# Editing a nanobody against a DUF1364 protein

Our target is a DUF1364 domain-containing protein from Pseudomonadota.

Target sequence: MTDLRKLARGQPCQLRLPGICNHDNETTVLAHVKAGWCGSSKPPDICGIWMCSNCHDVFDGRRYSEYSRTELDAEALRALTQQLVWYVRHGVVRW

Starting nanobody, numbered sequentially like the target: QVQLVESGGGLVQPGRSLRLSCAASGYSIAFYYLAWYRQAPGKQRELVASIGIFGRTYYADSVKGRFTISRDNGKNTVYLQMNSLKPEDTAVYYCNVDWWEYWGQGTQVTVSS

Computed backbone of the complex, before any changes:
Amino acid sequence: MTDLRKLARGQPCQLRLPGICNHDNETTVLAHVKAGWCGSSKPPDICGIWMCSNCHDVFDGRRYSEYSRTELDAEALRALTQQLVWYVRHGVVRW
Amino acid sequence: QVQLVESGGGLVQPGRSLRLSCAASGYSIAFYYLAWYRQAPGKQRELVASIGIFGRTYYADSVKGRFTISRDNGKNTVYLQMNSLKPEDTAVYYCNVDWWEYWGQGTQVTVSS
């Protein structure tokens, strides 16, 4: 059984927002994407993207940036798609 | 398979310009994060410039104001315009799309007085 939160340790940021990303793999966590999630608890770990600390703070609204919510959500769609492809290619998810 | 082909490198004198191109095949680059990296002998590969899906850019401090990254989705190509070249810019330049496993072969840029 793969622990997706542990798997995120040391991984490159998938969001890689130009001008925001610190490119510091040591800060990477599995950042949960809440779009379409109606509960007060976090979405399942499969609904997550590897994000460095800077991208994570901007995406979650804890840090100001010039990125609009629309831009952030589109970048997250890009990153989540690549995250899922990575999981399939590396045998984390069977398809 | 996705293939990336860099071109436009060469030997130039300081102060001159070069334009690097990276042609992608196999997939459209329209929904990809794109970047240029460089690696000088004895040094680690470093991020030079990147461009997101909405055209927002990043430049390393060492090249800011001199280099410009751009994309032409119709030609499936990303560019790096390098102006006011310095000897310190000497390196092999690599393009990269969104996923680390899609690297080009690199193109050598040598800036020598």
């Amino acid at each position: 059984m793969t622990d997706l939160r542990k798997l995120a340790r040391g991984q490159p940021c998938q969001l890689r927002l130009p001008g925001i990303c610190n490119h510091d793999n040591e800060t990477t966590v599995l950042a949960h994407v809440k779009a379409g999630w109606c509960g007060s608890s976090k979405p399942p770990d499969i609904c997550g993207i590897w994000m460095c600390s800077n991208c994570h703070d901007v995406f979650d609204g804890r840090r100001y940036s010039e990125y609009s919510r629309t831009e952030l959500d589109a970048e997250a769609l890009r990153a989540l798609t690549q995250q899922l492809v990575w999981y399939v290619r590396h045998g984390v998810v069977r398809w | 398979q996705v293939q990336l082909v860099e071109s436009g490198g060469g030997l130039v004198q300081p102060g001159r310009s070069l334009r690097l191109s990276c042609a992608a095949s196999g997939y459209s680059i329209a929904f990809y994060y794109l970047a240029w990296y460089r690696q000088a002998p004895g040094k680690q590969r470093e991020l030079v410039a990147s461009i997101g899906i909405f055209g927002r850019t990043y430049y390393a401090d060492s090249v800011k104001g001199r280099f410009t990254i751009s994309r032409d989705n119709g030609k499936n190509t990303v560019y790096l315009q390098m102006n006011s070249l310095k000897p310190e810019d000497t390196a092999v330049y690599y393009c990269n799309v969104d996923w680390w496993e899609y690297w080009g072969q690199g193109t050598q840029v040598t800036v020598s007085s």

Every structure and binding effect we discuss is a computational prediction, not a measurement.

## 1. F54N/D98E

We begin with F54N/D98E, which is predicted to strengthen binding. In CDR2, F54 lies against the target's helix at E71 and A74; N54 instead hydrogen-bonds to E75 and the backbone of E71. An amide plausibly suits this acidic surface better than a ring. In CDR3, E98 keeps the salt bridge to the target's R78 and loses the one to R16, while the binder's W100 gains a hydrogen bond to the target's Q82. We cannot divide the credit, so both edits enter our running best, the reference.

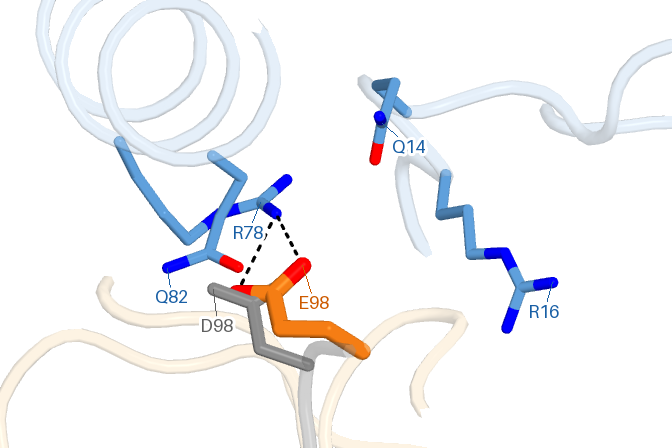
D98E near the target's Q14, R16, R78 and Q82, with the old side chain gray, the new one orange and target residues blue. Only one of the repeated predictions is pictured each time, with dashes for its possible hydrogen bonds; the text counts only contacts that most of the models share.

## 2. W100N

W100N, in CDR3, is expected to reduce affinity. The tryptophan rests against the target's Q82 and hydrogen-bonds to it, whereas asparagine only grazes R16. The smaller side chain can donate hydrogen bonds too, but apparently lacks the reach and surface needed here. We keep W100.

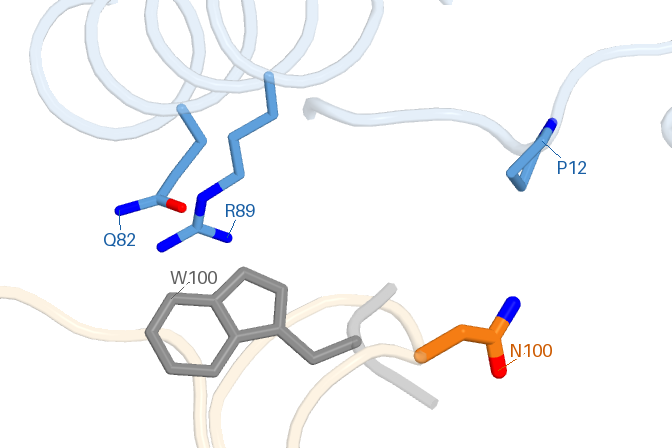
W100N with the target's P12, Q82 and R89.

## 3. Y33W/T57S

Next comes Y33W/T57S, which is inferior by the score. In CDR1, W33 lies against the target's R16 and R78, as tyrosine does, and adds a hydrogen bond to the R16 backbone. In CDR2, threonine and serine both just brush the target's P18. These contacts do not explain the setback, and neither edit stays.

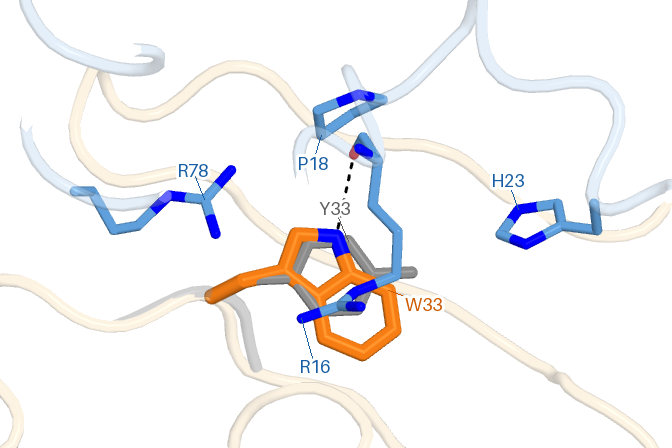
Y33W among the target's R16, P18, H23 and R78.

## 4. Y58F/Y102I

With Y58F/Y102I, predicted affinity drops sharply. In the reference, Y58 of CDR2 covers the target's loop at P18 and G19, while Y102 of CDR3 hardly reaches the target's R89. The mutant has no reliable pose, so we cannot trace the damage to either edit, and both are dropped.

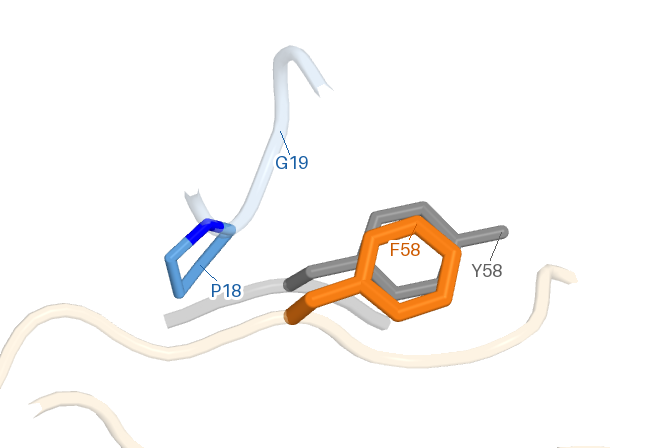
Y58F beside the target's P18 and G19.

## 5. I51Y/G52H

I51Y/G52H is predicted to weaken binding greatly. Both original CDR2 residues skim the target's P18, and G52 also skims E75. The mutant cannot be placed with confidence. Two added rings may crowd the loop, or it may need glycine's flexibility, but that is inference. The reference stands.

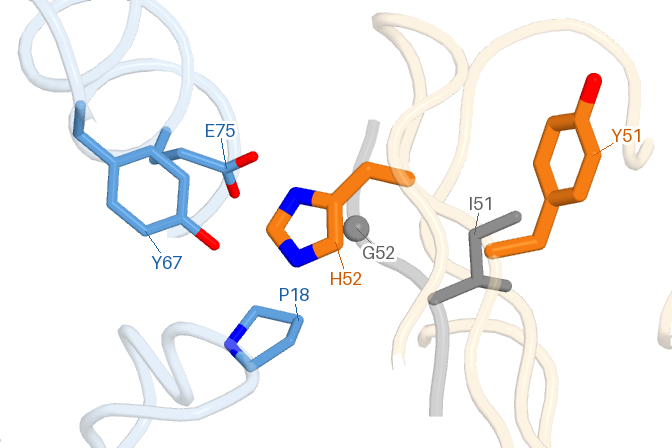
I51Y/G52H with the target's P18, Y67 and E75.

## 6. W99L

Now take W99L, which is expected to enhance affinity. This CDR3 tryptophan sits against the target's P12, Q14 and R16, hydrogen-bonding to Q14. Leucine gives up the bond but touches all three, and the binder's Y33 regains contact with the target's P18. A compact hydrophobic side chain seems to fit this loop more comfortably. As the only edit, it earns the credit and joins the reference.

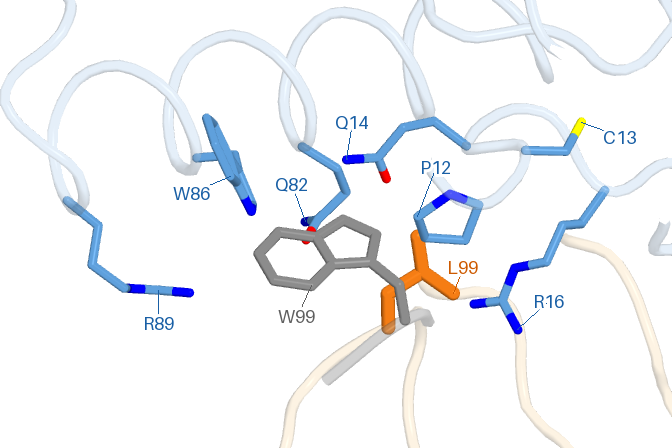
W99L with target residues including P12, Q14 and R16.

## 7. Y33E/L99V

The mutant Y33E/L99V is far inferior by the score. E33 forms a salt bridge with the target's R16 but loses tyrosine's contact with P18, and the shorter V99 no longer reaches Q14. Other polar contacts rearrange, with the binder's N54 losing its bond to the target's E75. The new charge pair probably fails to repay the lost packing, and we discard both edits.

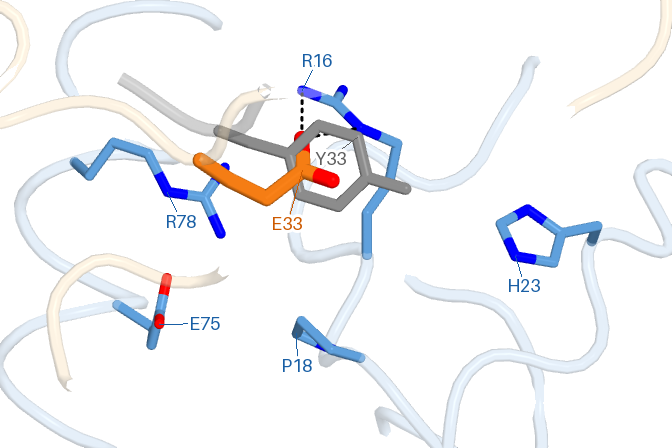
Y33E with the target's R16, P18, H23, E75 and R78.

## 8. I53Y

On its own, I53Y is expected to reduce affinity severely. This CDR2 isoleucine nestles against the target's helix at A74, E75 and R78, and its backbone hydrogen-bonds to E75. With tyrosine, no dependable pose emerges. The likely reading is that a long aromatic side chain cannot fit this snug site, so I53 stays.

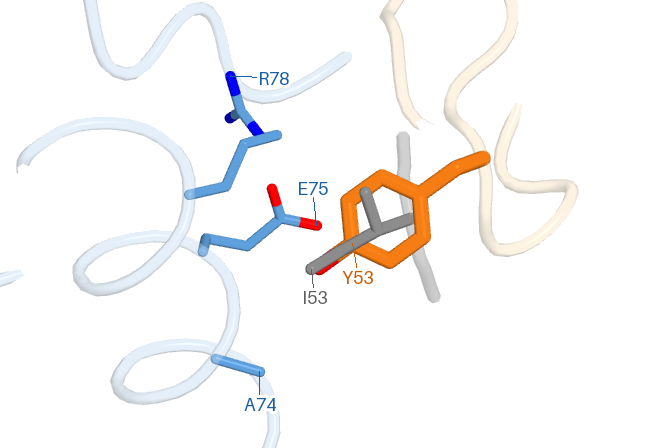
I53Y beside the target's A74, E75 and R78.

## 9. Y32N/E101L

Y32N/E101L is superior by the score. In CDR1, Y32 leans on the target's Q82, which N32 only brushes. In CDR3, E101 has no lasting contact, and L101 just grazes the target's Q82 and R89.

Look instead at their neighbors: the binder's F31 settles onto the target's L77 and R78, and its W100 onto V85. Some contacts go, including that of the binder's L99 with the target's Q14. The benefit may be indirect, with the loops seating better on the helix. We carry both edits forward without knowing which matters more.

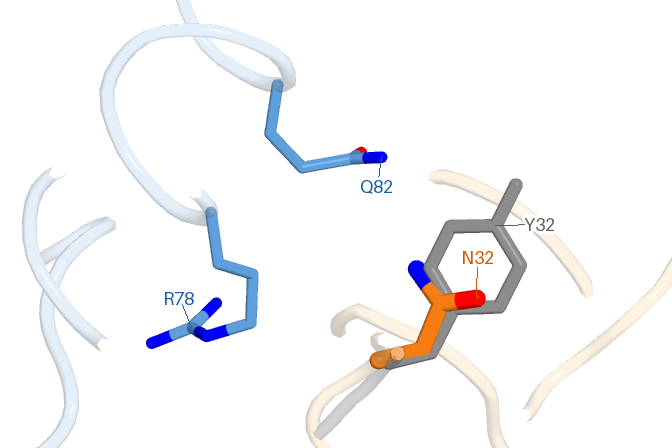
Y32N near the target's R78 and Q82.

## 10. I53K/N54Y

For I53K/N54Y, we expect a large loss of affinity. Lysine might seem a natural partner for the target's E75, but it touches that residue without forming a salt bridge and gives up A74, R78 and the backbone hydrogen bond. Y54 lies on the target's E71 and A74, losing asparagine's bond to the E71 backbone. The binder's F31 also leaves the helix. The pair appears to spoil a close fit, and we keep neither.

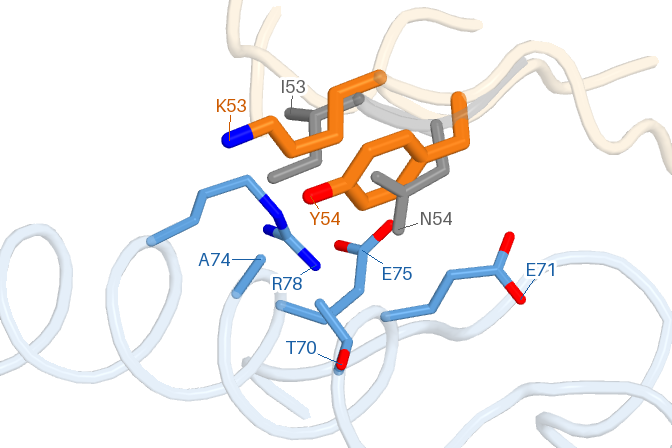
I53K/N54Y along the target's T70, E71, A74, E75 and R78.

## 11. Y33D/R56Y

Y33D/R56Y is predicted to bind much more weakly. R56, in CDR2, forms a salt bridge with the target's E71, hydrogen-bonds to the E66 backbone and lies along Y67. Tyrosine cannot supply that charge, while D33 lacks the ring that covers the target's R16 and R78. Either loss could matter, but the mutant's pose is too uncertain to tell. The reference is unchanged.

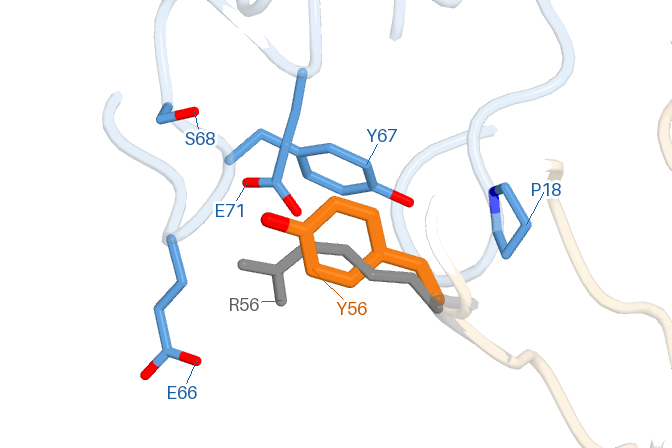
R56Y, laid onto the earlier design's pose, with target residues including E66, Y67 and E71.

## 12. W100N

We return to W100N on the current reference, where it is expected to reduce affinity substantially. By now the tryptophan spans the target's V85, W86, R89 and H90 while hydrogen-bonding to Q82. Asparagine merely skims P12, and the binder's E98 loses its salt bridges to the target's R16 and R78. The penalty is larger than before, plausibly because the ring now carries more of the interface. W100 remains.

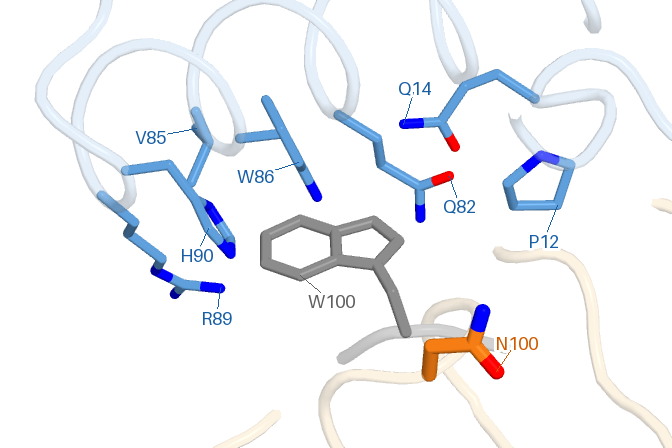
W100N with target residues including Q82, V85, W86, R89 and H90.

## 13. R56I/W100D

R56I/W100D comes out far inferior by the score. I56 retains contact with the target's Y67 but loses the polar links to E66 and E71. D100 hydrogen-bonds to the target's W86 and H90, while the binder's E98 trades the target's R16 and R78 for R89. The new bonds seem a poor substitute for a broad ring and the original charge pairs. Both edits are set aside.

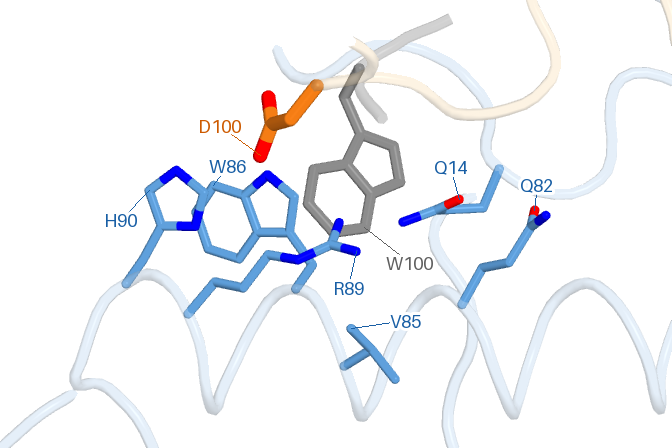
W100D with target residues including Q82, W86, R89 and H90.

## 14. Y33F/L99V

The pair Y33F/L99V is predicted to weaken binding considerably. F33 keeps the target's R16 and R78 and adds P18, but V99 loses R16, holding only P12. The binder's E98 loses both salt bridges, and its W100 shifts from the target's V85 toward P12, Q14 and W50. Valine now appears in two unfavorable mutants, suggesting that it is too short, although position 33 changes in both. We keep the reference.

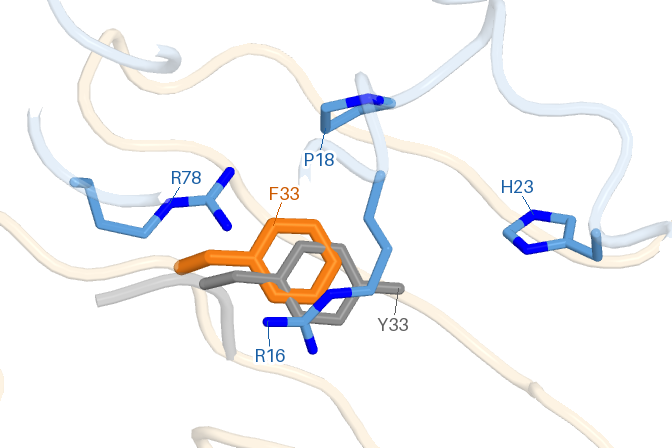
Y33F among the target's R16, P18, H23 and R78.

## 15. Y58F

Y58F alone leaves predicted affinity essentially unchanged. Phenylalanine covers the target's P18 and G19 just as tyrosine does, so the hydroxyl looks dispensable. This casts suspicion on Y102I in mutant 4, though the reference has changed since then. With nothing gained, Y58 stays.

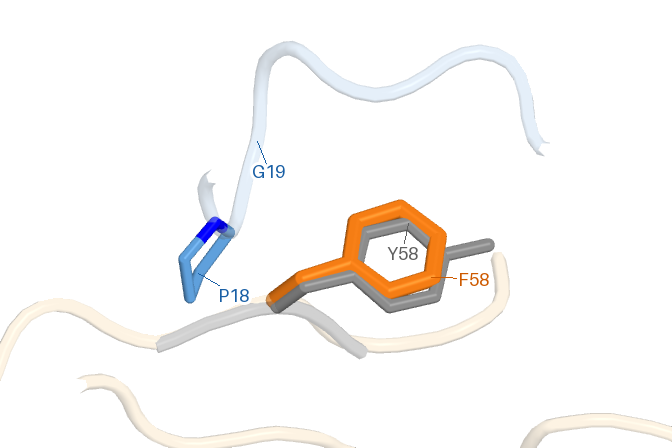
Y58F beside the target's P18 and G19.

## 16. Y58R/Y102L

Y58R/Y102L is expected to reduce affinity markedly, and it yields no trustworthy pose. Arginine replaces the ring over the target's P18 and G19 with a flexible, charged chain. Y102 hardly touches the target's R89, yet both mutants that replace it lose their pose. It may support the shape of CDR3, but no single edit tests that. Neither change is kept.

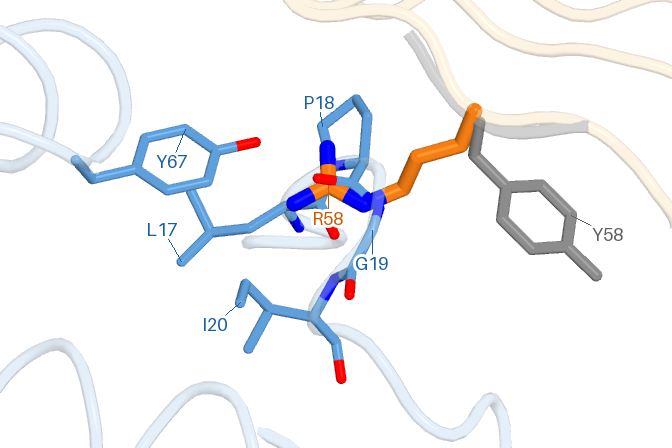
Y58R, laid onto the earlier design's pose, with target residues including P18, G19 and Y67.

## What this target wants

Our best design is mutant 9, carrying Y32N/F54N/D98E/W99L/E101L. It is far superior to the start by the score, and its interface is predicted with confidence.

Final sequence: QVQLVESGGGLVQPGRSLRLSCAASGYSIAFNYLAWYRQAPGKQRELVASIGINGRTYYADSVKGRFTISRDNGKNTVYLQMNSLKPEDTAVYYCNVELWLYWGQGTQVTVSS

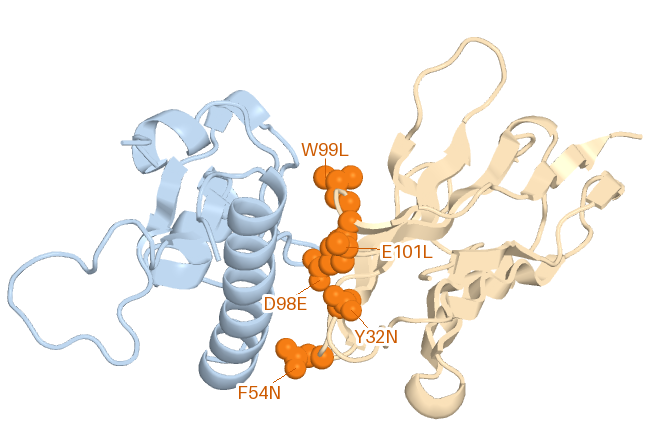
The final complex, with the target pale blue, the binder pale orange and side chains that differ from the start as orange spheres.

The predictions favor a CDR3 with tryptophan at 100 across the target's V85, W86, R89 and H90, leucine at 99 against its P12 and R16, and glutamate at 98 pairing with its R16 and R78. In CDR2, they favor isoleucine at 53 on the target's helix, a small amide at 54 bonding to its E71 backbone, and arginine at 56 engaging its E66 and E71. Aromatic rings complete the modelled interface: the binder's F31 and Y33 flank the target's R78, and either tyrosine or phenylalanine at 58 covers its P18 and G19.

Single edits support W100, L99 and I53 most directly; the other preferences, including N32 and L101, rest largely on paired edits or contacts. The predictions argue against a small polar residue at 100 or tyrosine at 53 and, less certainly, against bulk at 51 and 52, acids at 33, valine at 99 and replacing R56 or Y102. Above all, they discourage trading a well-fitted side chain for a new hydrogen bond or salt bridge at the expense of the surrounding packing.